# Substitutions in a nanobody against an Oceanidesulfovibrio XXXCH domain protein

The target was a GAK system XXXCH domain-containing protein from Oceanidesulfovibrio, possibly just one domain of it. The site was a helical surface that mixed acidic, polar and hydrophobic side chains.

Target sequence: MNFKQIKVLMDECFSGIEEKAKAGEMPALDDVNEFIRLVKRMSMFTRDEWADDFEDFNYMANQLHHAVNKGELGNAIQIVESLNEAQTYCHQSHRY

Starting nanobody (VHH): EVQLVESGGGLVQAGGSLRLSCVASGIDLRLFKLAWYRQPPGNERDWVATIFLRRIEYADSVKGRFTVSRDNAKNTLYLQMNSLEPEDTATYYCWDHYNKIWGQGTLVTVSS

Every structure and binding outcome here was computed, and none was measured. Numbering runs sequentially along each chain, without an antibody scheme.

In the starting model, the binder's CDR1 lay against target Y59, M60, Q63, Q78, S82 and E85. CDR2 reached from target D52 and D56 to A86 and Y89, while CDR3 met target S82 and E85.

## Round 1: L53I and R55Y

In CDR2, L53 rested against target D56, M60 and A86, and R55 against target Y89. With L53I and R55Y, the binder's predicted hold tightened, and both were carried forward.

I53 gave up target M60, while Y55 kept target Y89 and added a hydrogen bond to target D53. Tyrosine may have suited this spot by offering both a ring and a hydroxyl, though this round could not separate the two substitutions.

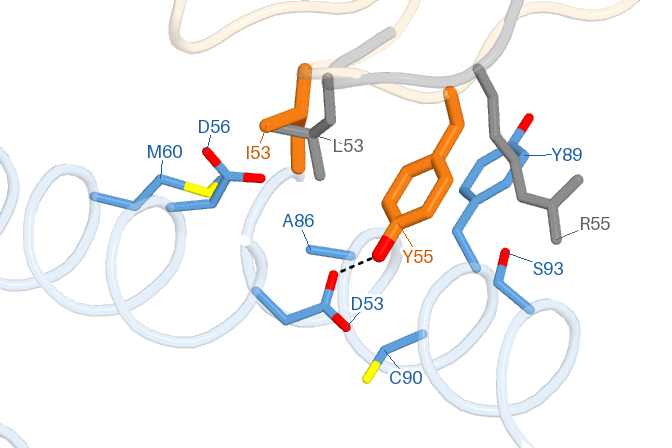
L53I and R55Y near target D53, D56, A86 and Y89, with old side chains gray, new ones orange and target residues blue. Here and below, any dashes link polar atoms that lie close in one sampled model; the discussion ignores those that don't recur across predictions.

## Round 2: R30F

R30 in CDR1 lay against target Y59. Predicted binding after R30F was reduced, so arginine stayed.

F30 touched target D56 as well as Y59. The extra contact did not pay, perhaps because a nonpolar ring is a poorer neighbor for a carboxylate than arginine is.

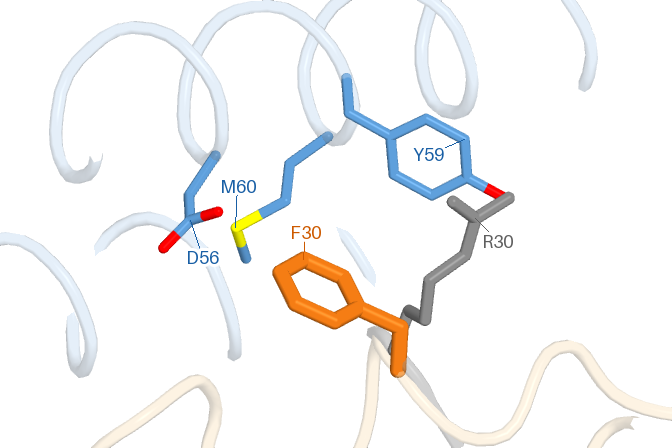
R30F beside target D56, Y59 and M60.

## Round 3: K33V

K33 in CDR1 formed a salt bridge with target E85, and both touched and hydrogen-bonded to target Y89. The K33V variant was expected to bind more weakly than the best design so far.

V33 had no lasting target contact. Binder Y98 also lost its hydrogen bond to target E85, although binder F52 picked up target M60. Valine presumably lacked the necessary reach and charge.

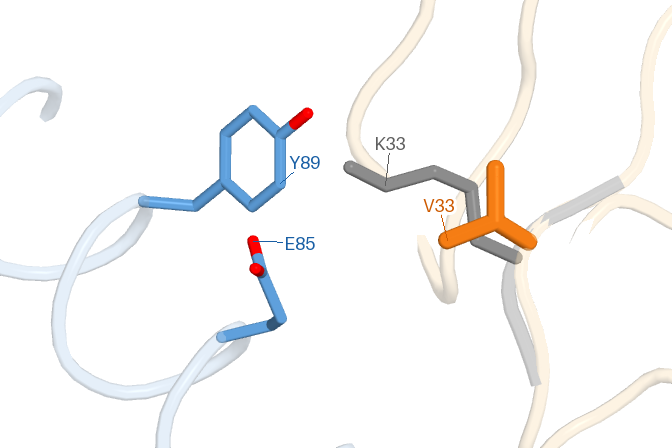
K33V with target E85 and Y89.

## Round 4: L31S

L31 in CDR1 nestled among target Y59, M60, Q63 and I79, with a backbone hydrogen bond to target S82. With L31S, the modelled hold loosened.

Serine kept only the backbone bond, probably being too small and polar to fill the patch. Binder Y98 gained contact with target E81, but the binder's R54 and N99 lost hydrogen bonds to target D52 and Q78, respectively.

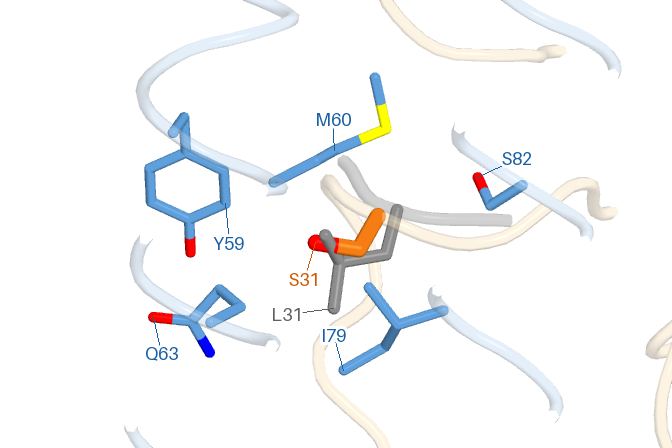
L31S among target Y59, M60, Q63, I79 and S82.

## Round 5: R30E and F32D

In CDR1, R30 touched target Y59, and F32 covered target Q78 and I79. Computed binding after R30E and F32D was sharply reduced.

The binder could not be placed reliably, leaving no contacts to interpret. Adding two carboxylates near an acidic site and removing a ring could each have hurt.

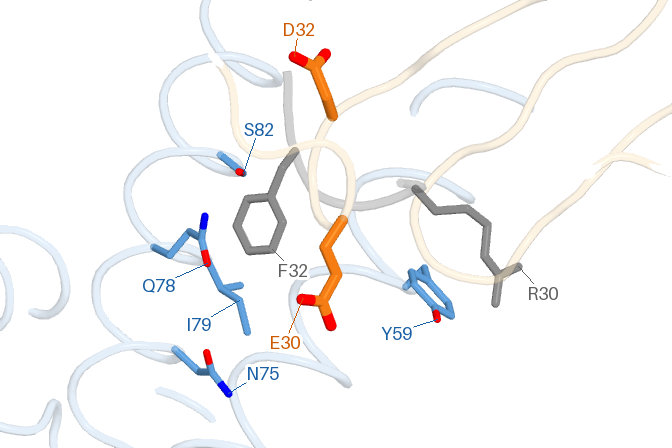
R30E and F32D with target Y59, Q78 and I79.

## Round 6: F32N and K33F

Binder F32 sat on target Q78 and I79, while its neighbor K33 engaged target E85 and Y89. The variant with F32N and K33F was predicted to bind far more weakly.

No dependable binding arrangement emerged. Giving up ring packing and a salt bridge together was a plausible cause.

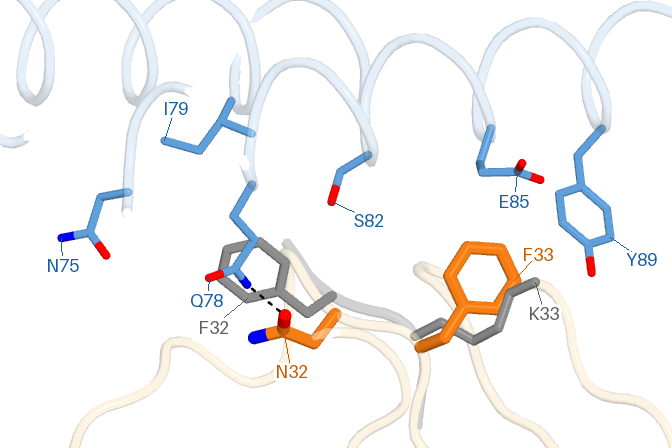
F32N and K33F with target Q78, I79, E85 and Y89.

## Round 7: Y98A

Y98 in CDR3 hydrogen-bonded to target E85. With Y98A, the predicted hold tightened, making this the best design so far.

A98 only grazed target Q78, so the contacts did not explain the gain. Possibly the bulky tyrosine cost more to accommodate than its hydrogen bond returned.

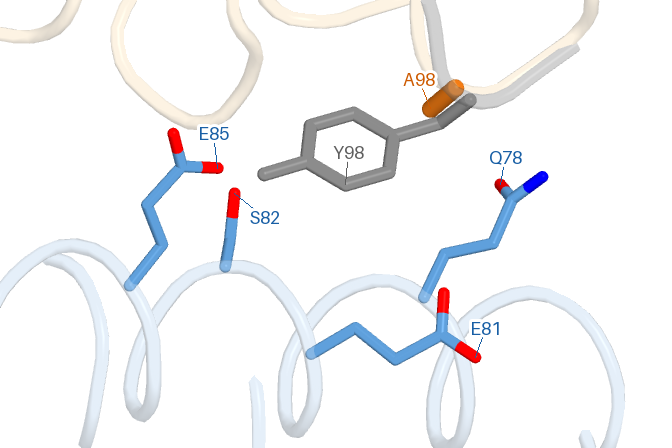
Y98A near target Q78, E81, S82 and E85.

## Round 8: F32Y and Y55R

Binder F32 lay on target Q78 and I79, and binder Y55 linked target D53 and Y89. Predicted binding after F32Y and Y55R fell steeply.

The model gave no trustworthy placement. An added hydroxyl may have fitted poorly at position 32, but the reversion at 55 prevented assigning the blame.

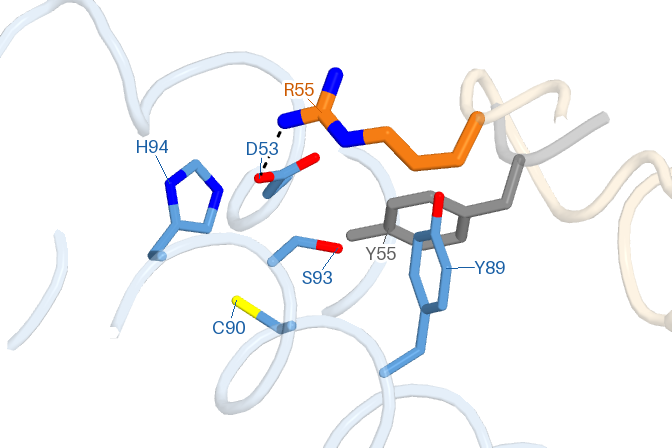
Y55R with target D53, Y89, C90 and S93.

## Round 9: L29I

L29 in CDR1 had no persistent contact with the target. The L29I variant was expected to bind about as well as the best design so far, and leucine was retained.

I29 made no steady contact either, consistent with a conservative swap outside the interface.

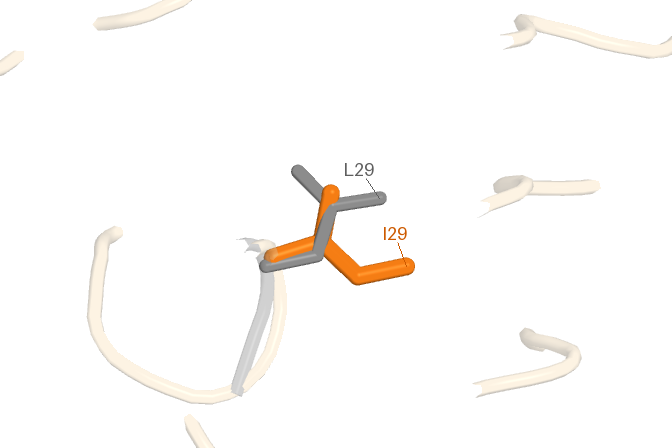
L29I, with no target residue near enough to draw.

## Round 10: F52I

F52 in CDR2 spread across target S82, E85, A86 and Y89. With F52I, the computed hold loosened greatly.

I52 kept the others but lost target A86. Binder Y55 gained target A86 and C90, binder E57 met target Y89, and binder N99 lost its bond to target Q78. A branched side chain apparently could not replace the broad ring, despite the new contacts around it.

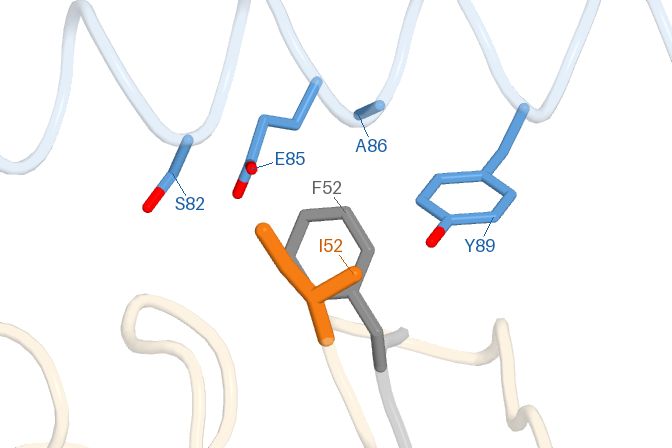
F52I against target S82, E85, A86 and Y89.

## Round 11: Y55R

Binder Y55 hydrogen-bonded to target D53 and leaned on target Y89. Modelled binding after Y55R alone was reduced.

R55 still touched target Y89, but the hydrogen bond disappeared, as did the salt bridge from binder R54 to target D53. This isolated the value of tyrosine, which may have helped position its neighbor as well as bonding directly.

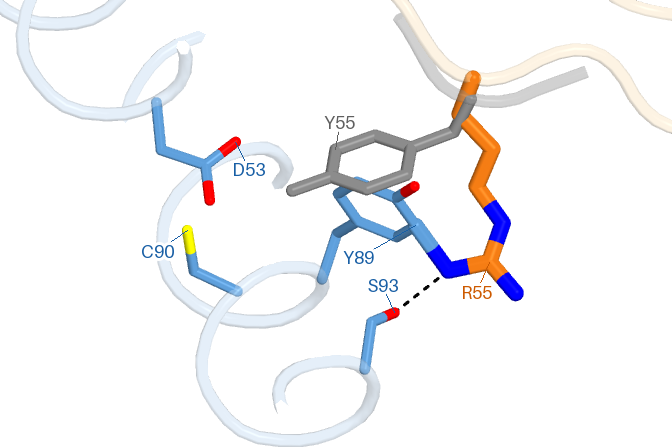
Y55R beside target D53 and Y89.

## Round 12: E57L and N99H

E57 in CDR2 brushed target Y89, and N99 in CDR3 hydrogen-bonded to target Q78. The variant with E57L and N99H was predicted to bind more weakly.

L57 remained a marginal contact, while H99 had no steady partner. The lost amide hydrogen bond seemed the likelier cause, although neither substitution was tried alone.

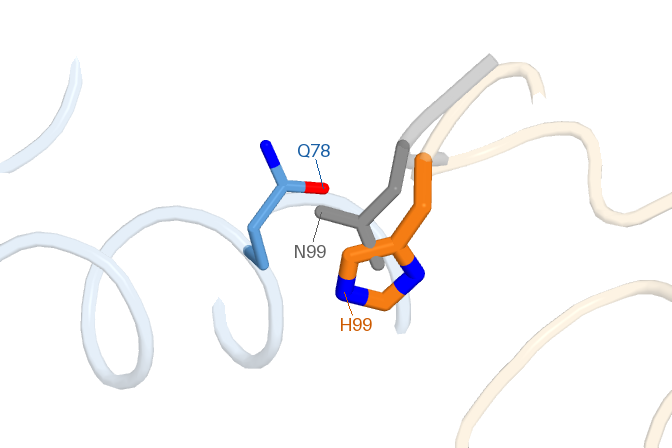
N99H near target Q78.

## Round 13: R30F and F32Q

Binder R30 contacted target Y59, and binder F32 contacted target Q78 and I79. With R30F and F32Q, the predicted hold became much looser.

F30 again touched target D56 and Y59. Q32 hydrogen-bonded to target Q78 but lost the ring's packing. Since R30F alone had cost less in an earlier design, that trade probably added to the damage.

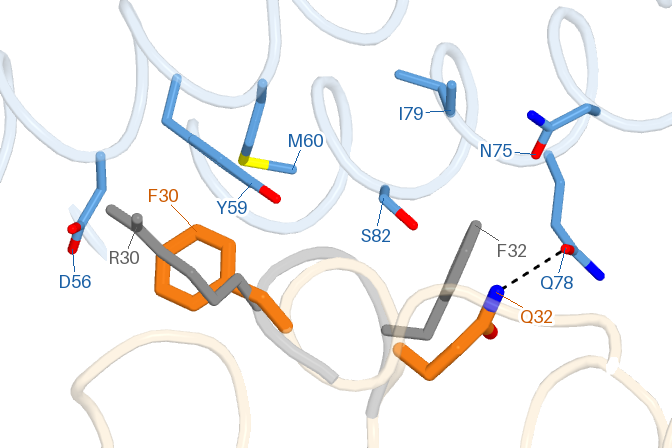
R30F and F32Q with target D56, Y59, Q78 and I79.

## Round 14: L34F and H97D

Neither L34 in CDR1 nor H97 in CDR3 consistently touched the target. Predicted binding after L34F and H97D was improved, and both joined the best design so far.

The new residues made no steady target contact either, so direct interactions offered no explanation. One or both may have altered how the loops were supported.

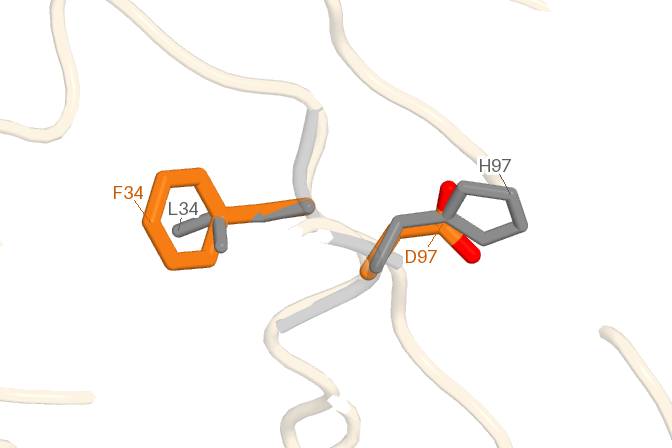
L34F and H97D, with no target residue close enough to show.

## Round 15: I53A and Y55R

In CDR2, I53 now touched only target A86, while Y55 engaged target D53 and Y89. The variant with I53A and Y55R was expected to bind more weakly.

A53 met target D56, and R55 kept target Y89 while hydrogen-bonding to target S93 instead of D53. Binder R30 gained a salt bridge to target D56 and binder F52 reached target M60, but binder F32 lost target S82. Removing tyrosine probably hurt again, while alanine's share remained unclear.

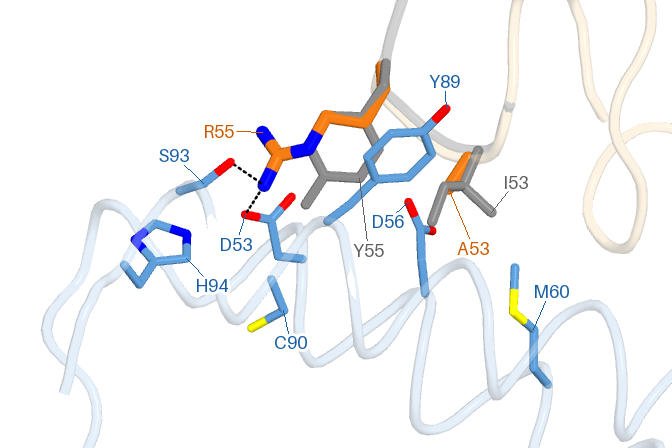
I53A and Y55R with target D53, D56, Y89 and S93.

## Round 16: L31T and Y55K

Binder L31 filled the patch of target Y59, M60, Q63 and I79, and binder Y55 spanned target D53 and Y89. With L31T and Y55K, the modelled hold loosened.

T31 kept its backbone bond but lost target Y59 and Q63, and K55 lost the bond to target D53. Binder F52 also lost target Y89. New salt bridges from binder R30 to target E55 and D56 apparently could not compensate.

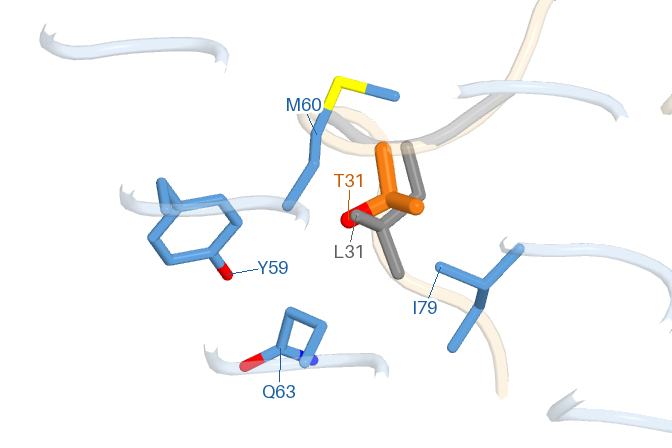
L31T among target Y59, M60, Q63 and I79.

## Round 17: R30Q and L31F

Binder R30 and L31 shared target Y59, with L31 also reaching target M60, Q63 and I79. Computed binding after R30Q and L31F was greatly reduced.

Q30 stayed on target Y59 and added a hydrogen bond to it, but F31 lost target I79 and binder D28 no longer packed against target Y59. The ring may have been the wrong shape for the patch, though the missing positive charge could also have mattered.

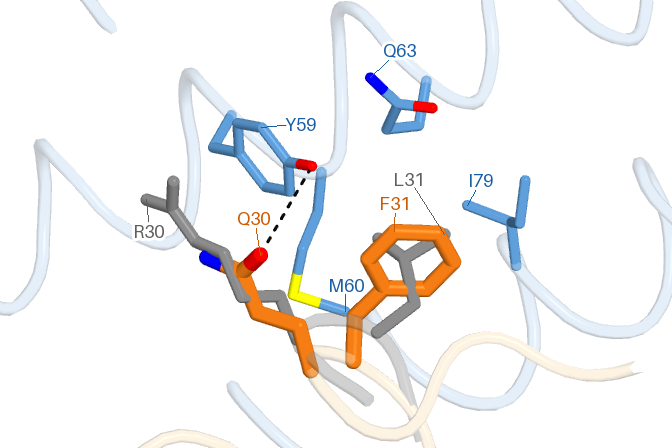
R30Q and L31F with target Y59, M60, Q63 and I79.

## Round 18: F32N

Binder F32 now covered target Q78, I79 and S82. The F32N variant was predicted to bind far more weakly than the best design so far.

N32 merely skimmed target Q78, which binder A98 now lay against. This single substitution was the clearest sign that position 32 needed a broad nonpolar surface.

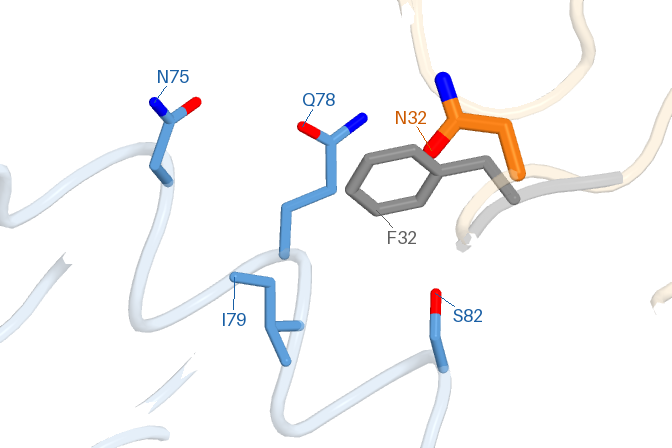
F32N beside target N75, Q78, I79 and S82.

## The resulting design

The overall best came from round 14 and carried L34F, L53I, R55Y, H97D and Y98A. It was predicted to bind far better than the start, with a confidently modelled interface.

Final sequence: EVQLVESGGGLVQAGGSLRLSCVASGIDLRLFKFAWYRQPPGNERDWVATIFIRYIEYADSVKGRFTVSRDNAKNTLYLQMNSLEPEDTATYYCWDDANKIWGQGTLVTVSS

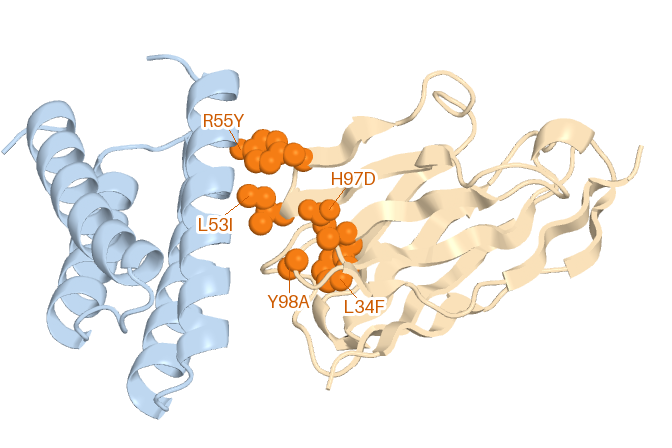
The final complex, with the target pale blue, the binder pale orange and side chains that differ from the start as orange spheres.

## What this target wants from a binder

The predictions favored well-fitted nonpolar side chains at the center: binder L31 against target Y59, M60, Q63 and I79, binder F32 over target Q78, I79 and S82, and binder F52 across target S82, E85, A86 and Y89.

Around these, they favored designs with positive charges facing acids, namely binder K33 at target E85 and binder R54 (never varied) at target D52, D53 and D56. Yet tyrosine beat arginine at binder position 55, where it joined target D53 and Y89. Binder R30 on target Y59 and, less certainly, binder N99 on target Q78 were worth keeping. Alanine was preferred to tyrosine at binder position 98, and the F34 and D97 pair helped without steady target contact.

The predictions argued against shrinking binder L31, making position 32 polar, removing the ring at 52 or dropping the lysine at 33. New hydrogen bonds and salt bridges did not rescue designs that had lost central packing.